# Side-chain changes in a minibinder against a RelE/ParE family toxin

A lone tyrosine is the only aromatic residue in the binding site examined here. It lies among leucines, a methionine and several basic side chains on a helical surface bordered by a strand. The target is a type II toxin-antitoxin system RelE/ParE family toxin from Catalinimonas, possibly one domain of the full protein, and the binder is an 80-residue minibinder. None of these binders has been made or assayed, so every structure and every effect on binding is a prediction.

Target sequence: MKVEIKATPTFQKELKKLAKKYPSMKEDYRGLLSFLTKNPTPKEYSIGAGLYKIRLKISSLGKGKSGGDRVITAVETEVSEESVKIYLARIYEKSEKEDLTPKEYAVIKKMYLKGKD

Starting binder: QSEYEFSEEGRFQLLILIGEAIMDDNITEEQLEGLDRIQEALANPEDVLTVEQWTEILQAMKEGDVNKAIELFDKYIAEN

In silico complex, binder last:
Amino acid sequence: MKVEIKATPTFQKELKKLAKKYPSMKEDYRGLLSFLTKNPTPKEYSIGAGLYKIRLKISSLGKGKSGGDRVITAVETEVSEESVKIYLARIYEKSEKEDLTPKEYAVIKKMYLKGKD
Amino acid sequence: QSEYEFSEEGRFQLLILIGEAIMDDNITEEQLEGLDRIQEALANPEDVLTVEQWTEILQAMKEGDVNKAIELFDKYIAEN
């Protein structure tokens, strides 16, 4: 199965902001991409409608899992099962934002998952 | 040797280098938009540019020359 990953403009700006704060973000992001290539639709992180909320550890935060990042993905699967396209829609610190609002989720679905109900 | 073979590994490496460039303190909005265009093309790289052209773009990114990578990409797209 071919896995296509696209970091959206919003995700890019959010990633840059986090990288200014956390020196490990280069390595953490590499880990995220490797994970998604192997596991593009991780059931444990599914929030329905082709959306996923992935926990991303920030290695430079030190021990434990307090804080850390959340990554919101929107996944479009080809009918042929030959490929999936993953939009990296958002990345944020849990300590600064608990979750996206329903309106924010609706925008992501409209922009990247057109043709879905 | 990887520099001569733009493959799934090369595609993955380019995605990593783009992510690293996005995290650079000095990255500009113009550069972010250029990298976004390259990322979009990486969905179907064989449909957009040749292996040789992608290898040049990858090499520019390996050298940290984001502007060169974007310039090459935009030039080659315009030539199609």

In the starting model, the binder's first helix lies against the target's helices, with binder M23 surrounded by target L15, A19, M25, K26 and Y29. The following loop passes target K16, and the binder's second helix meets the strand at target K6 and A7. Each mutant is built on, and compared with, the best design so far, called the current lead.

## 1. R11E

R11E scores about level with the starting design. Binder R11, in the first helix, forms a hydrogen bond to the backbone of target V3, whereas glutamate forms a salt bridge with target K2. Elsewhere, binder L15 settles against target I5 and L33, and binder E40 loses its salt bridge with target K6. These gains and losses may offset one another, and the change is not kept.

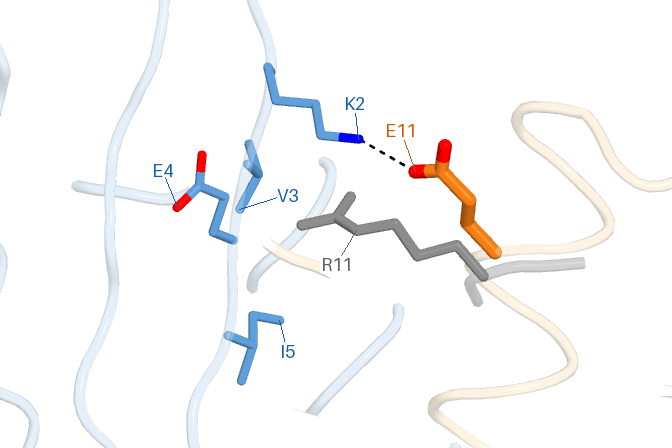
R11E beside target K2, V3, E4 and I5, with the old side chain in gray, the new one in orange and target residues in blue. Dashes in these pictures mark polar contacts in a single prediction; the description keeps to bonds found in a majority of the models.

## 2. E29A

With E29A, predicted affinity is essentially unchanged. Binder E29, in the second helix, only grazes target K13, and alanine has no persistent contact with the target. Binder E40 also loses its packing against target K6. Although the glutamate is near a lysine, it appears to contribute little. The starting design remains the current lead.

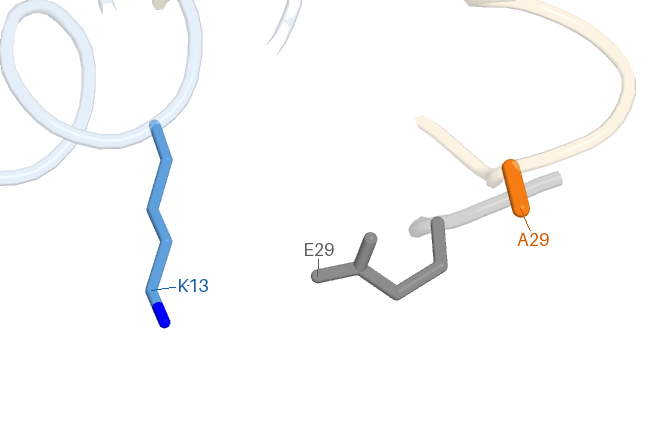
E29A shown with target K13.

## 3. L15I + E20R

L15I + E20R is far inferior by the score, and the mutant cannot be placed reliably on the target. Both positions lie in the binder's first helix. In the current lead, binder L15 lightly brushes target I5 and L33, while binder E20 lies against target K26 and forms a salt bridge with it.

Arginine would put a positive charge near target K26 and R30, and the β-branched isoleucine is less suited to a helix than leucine. Either could be responsible, and the pair is discarded.

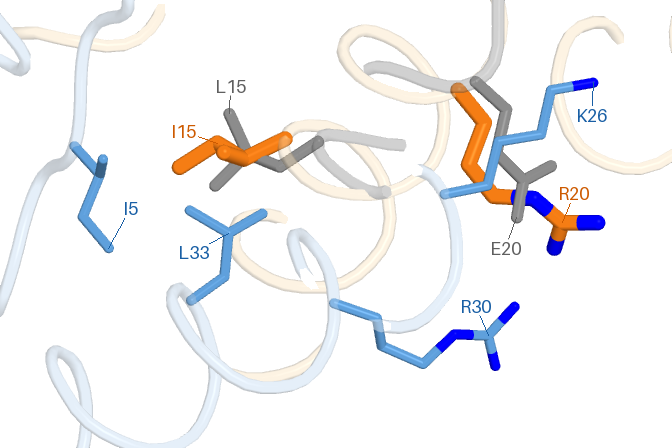
L15I + E20R near target I5, K26, R30 and L33.

## 4. I16V + D24E

Predicted affinity increases with I16V + D24E. Binder position 16, in the first helix, rests against target R30 as either isoleucine or valine. In the loop, binder D24 has only marginal contact with target K16, whereas E24 forms a salt bridge with target K26.

Glutamate's extra methylene may give the carboxylate the reach it needs. That is a plausible source of the gain, but neither change is tested alone. Both are carried forward.

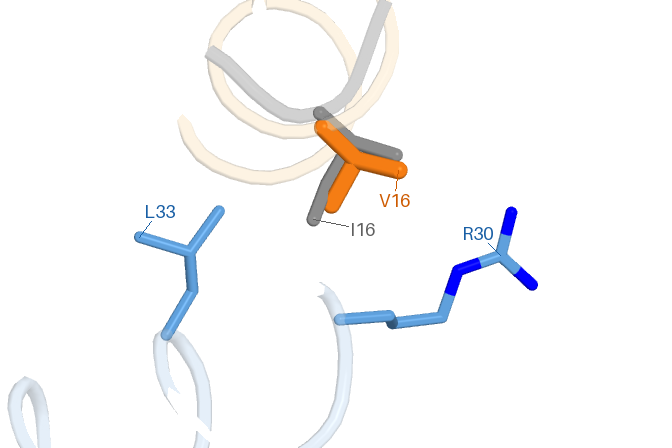
The I16V change, with target R30 and L33.

## 5. I27T

The I27T mutant scores above the current lead. Binder I27, in the loop, makes a packing contact with target K16. With threonine there, the contact becomes a hydrogen bond from the binder's backbone to that lysine, and nearby binder D25 gains a salt bridge with target K20.

Neither new interaction uses the threonine hydroxyl, so the benefit may be indirect: a smaller, more polar residue could let the loop sit better against these lysines. T27 is retained.

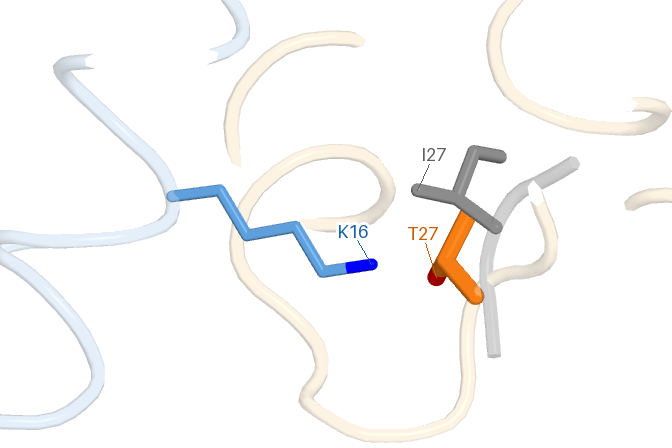
I27T next to target K16.

## 6. M23Q

M23Q is neither clearly superior nor inferior by the score. Binder M23, at the end of the first helix, fills the pocket formed by target L15, A19, M25, K26 and Y29. Glutamine keeps these contacts except the one with Y29, and adds a hydrogen bond to the backbone of target K26.

The two side chains are similar in length and flexibility, and the hydrogen bond may compensate for placing an amide in a largely nonpolar pocket. The current lead keeps methionine.

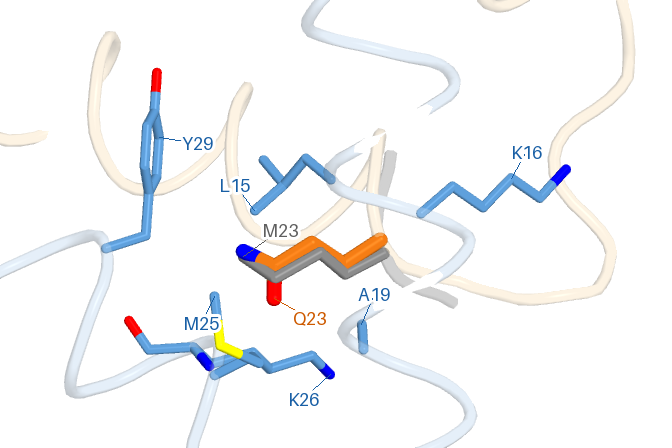
M23Q among target L15, K16, A19, M25, K26 and Y29.

## 7. L32M

L32M is superior to the current lead by the score. Binder L32, in the second helix, makes only glancing contact with target Q12 and K16. Methionine lies against both and also reaches target K13.

Lysine and glutamine have polar tips, but their methylene groups offer a nonpolar surface. The longer, unbranched methionine probably follows that surface more closely than leucine does. This mutant becomes the current lead.

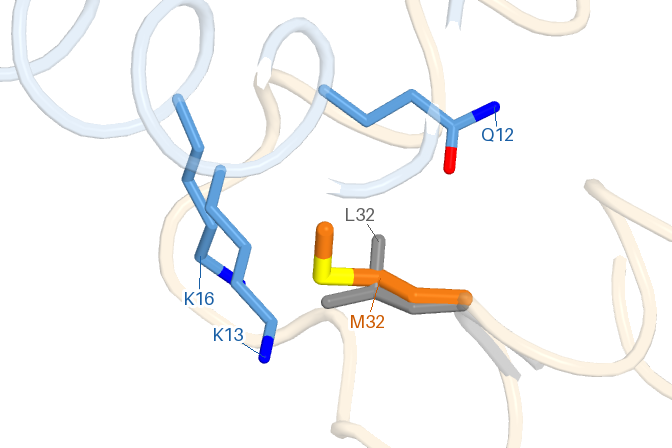
L32M alongside target Q12, K13 and K16.

## 8. D25A

D25A leaves predicted affinity about where it was. The change removes the salt bridge between binder D25, in the loop, and target K20, leaving an alanine that only skims target K16. An exposed ion pair often yields little net energy because both partners are already well solvated, which may be the case here. D25 stays.

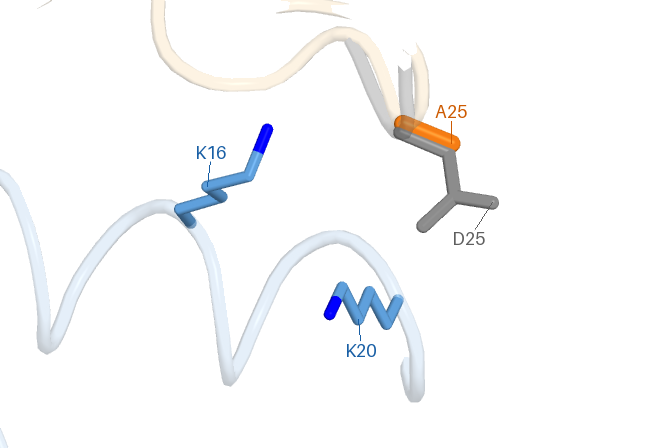
D25A with target K16 and K20.

## 9. Q39E

Q39E produces an increase in predicted affinity. Binder Q39, in the second helix, lies against target K6 and A7 and forms a hydrogen bond to the A7 backbone. Glutamate keeps that bond and the K6 packing, loses the A7 packing, and adds a salt bridge with K6.

Meanwhile, binder E40 gives up its own bridge to target K6, and binder E24 loses a backbone hydrogen bond to target K16. Position 39 may be the better place for the charge, since one side chain can engage both the lysine and the target backbone. E39 is carried forward.

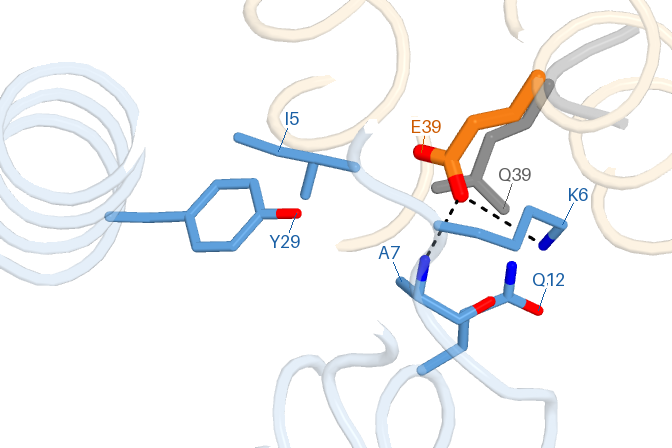
Q39E with target I5, K6, A7, Q12 and Y29.

## 10. M32D

M32D scores far below the current lead. Aspartate replaces the packing of binder M32 against target Q12 and K16 with a salt bridge to K16. The binder rearranges around that lysine: its I22 gains a backbone hydrogen bond to it, and its T27 bonds through the side chain instead of the backbone.

The added polar contacts apparently do not make up for the lost nonpolar cover and the cost of desolvating a short, charged side chain. Together with L32M, this suggests that position 32 needs hydrophobic reach more than charge. Methionine is kept.

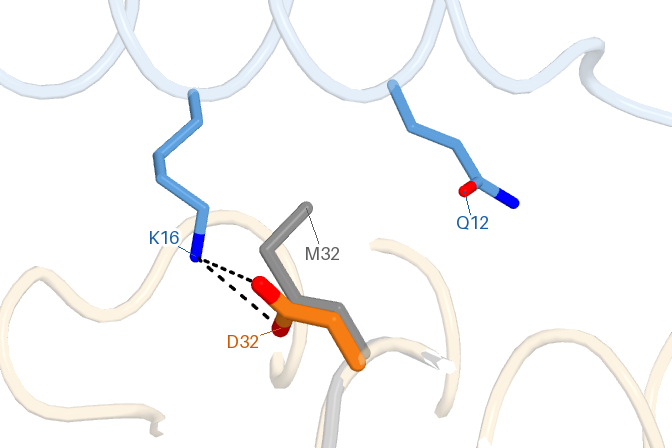
M32D beside target Q12 and K16.

## 11. M23A + E24I

Predicted affinity decreases sharply with M23A + E24I, and no dependable bound arrangement emerges. Alanine at binder position 23 would leave the pocket between target L15, A19, M25, K26 and Y29 mostly empty. Isoleucine at binder position 24 cannot form the loop's salt bridge with target K26. The mutant thus removes neighboring nonpolar and charged contacts at once, and their shares of the loss cannot be separated. Neither change is adopted.

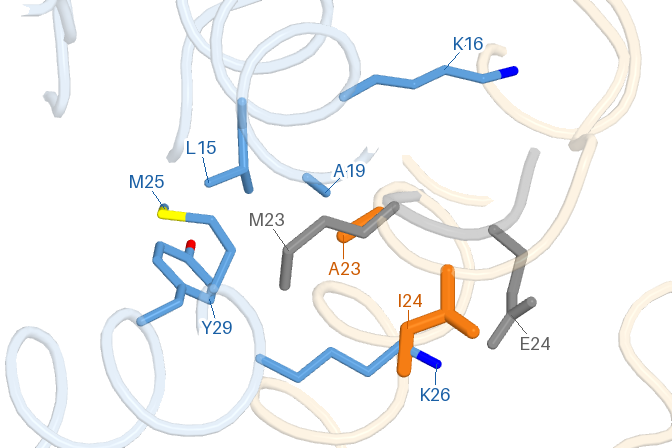
M23A + E24I laid onto the earlier design's pose, with target L15, K16, A19, M25, K26 and Y29.

## 12. M23Y + D25A

M23Y + D25A falls far below the current lead in score, with its position on the target left uncertain. The changes replace the binder's pocket-filling methionine and remove its salt bridge with target K20.

D25A alone is neutral in mutant 8, albeit on an earlier lead, so the tyrosine is the likelier cause. A rigid, bulky ring may not fit a pocket that accepts methionine and glutamine. The current lead stands.

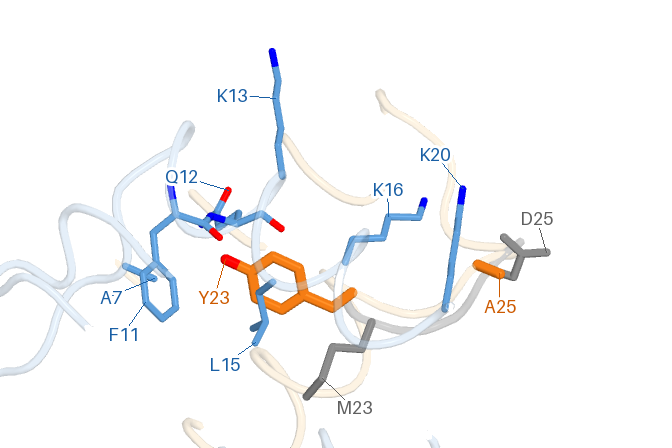
M23Y + D25A laid onto the earlier design's pose, with target A7, F11, Q12, K13, L15, K16 and K20.

## 13. D36N

By the score, D36N is greatly inferior. Binder D36, in the second helix, forms a salt bridge with target K6 and a hydrogen bond with target Q12. Asparagine forms hydrogen bonds with both, and binder E39 gains packing against target A7.

Because size and partners are preserved, the missing negative charge is the most likely explanation. In contrast to the charge at binder position 25, this one appears important, and D36 is retained.

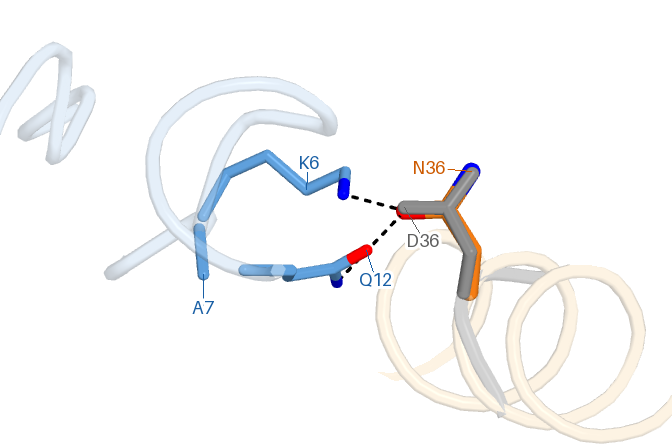
D36N with target K6, A7 and Q12.

## 14. E39Q + A43N

The E39Q + A43N mutant has decreased predicted affinity. Glutamine at binder position 39 keeps the hydrogen bond to the target A7 backbone and regains packing against A7, but loses the salt bridge with target K6. Farther along the second helix, binder A43 just reaches target E4, and asparagine makes only faint contact with target E4, I5 and K6.

The result agrees with the gain from Q39E in mutant 9, although a cost from A43N cannot be excluded. Both changes are dropped.

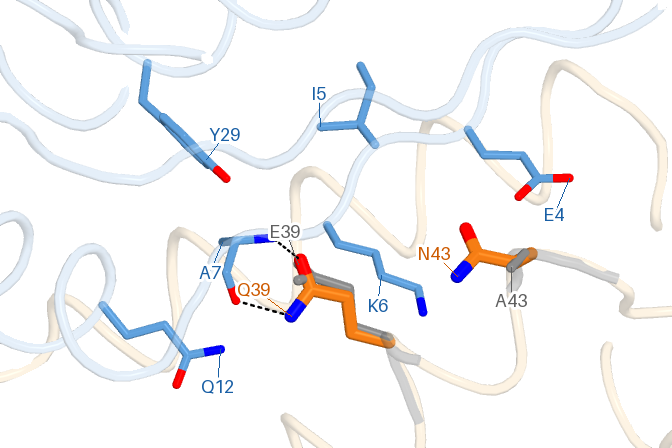
E39Q + A43N near target E4, I5, K6, A7, Q12 and Y29.

## 15. E20D

E20D scores much the same as the current lead. Binder E20 now lies against target K26 without the salt bridge seen in the starting model, and aspartate makes the same contact. Shortening the side chain while keeping its charge seems to matter little, and E20 stays.

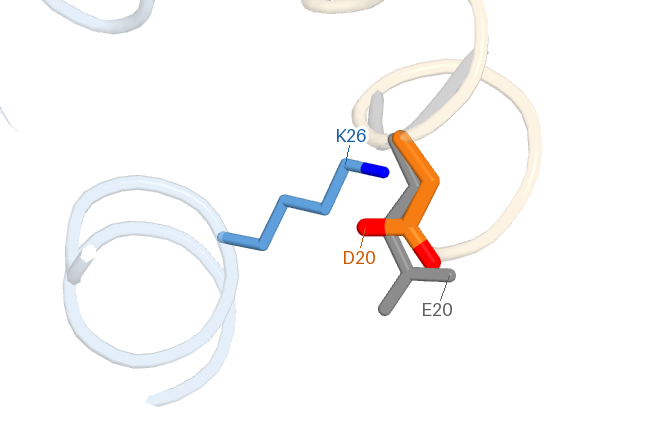
E20D next to target K26.

## 16. E20L

E20L scores below the current lead. Leucine lies against target K26 just as binder E20 does, so the direct contacts do not explain the decrease. An acid here may benefit from the general positive charge of target K26 and R30 even without a salt bridge. That reading fits the tolerance of aspartate and is compatible with the outcome of L15I + E20R. The change is not kept.

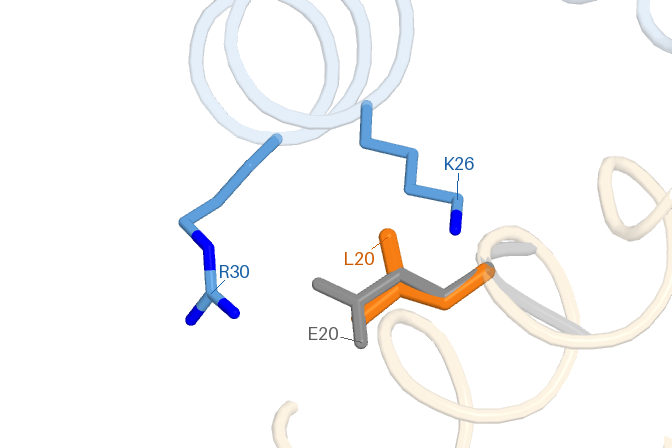
E20L with target K26 and R30.

## The final design and what the target favors

The best design overall is mutant 9, which carries I16V + D24E + I27T + L32M + Q39E. It scores far above the starting binder, and its interface is predicted with confidence.

Final binder: QSEYEFSEEGRFQLLVLIGEAIMEDNTTEEQMEGLDRIEEALANPEDVLTVEQWTEILQAMKEGDVNKAIELFDKYIAEN

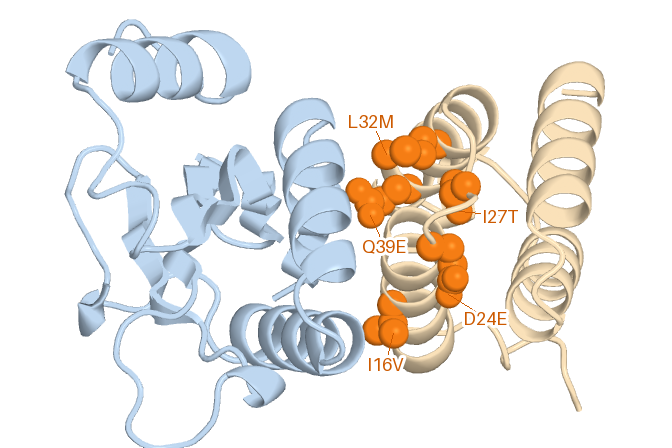
The whole final complex, with the target in pale blue, the binder in pale orange and the side chains that differ from the start as orange spheres.

The predictions favor long, flexible side chains at two binder positions. Position 23 fills the pocket beside target Y29, where methionine and glutamine score alike. Position 32 covers target Q12 and K16, where methionine scores above leucine. Along the first helix, binder F12, L15 and V16 add packing around target I5, R30, L33 and S34, though none is varied alone.

Negative charge is favored at specific places, most clearly at binder D36 and E39 facing target K6. Either acid suits binder position 20 near target K26, and E24 bridges to the same lysine, although its contribution is not isolated. In the loop, threonine is preferred to isoleucine at binder position 27, beside target K16. The acids at binder positions 25 and 29 appear dispensable, and position 11 accepts either arginine or glutamate.

The predictions argue against replacing the acids at binder positions 36 and 39 with amides, placing leucine at position 20, or trading the packing at position 32 for an aspartate salt bridge. Less certainly, because the evidence comes from paired changes, they also disfavor arginine at position 20 and either a very small or an aromatic side chain at position 23.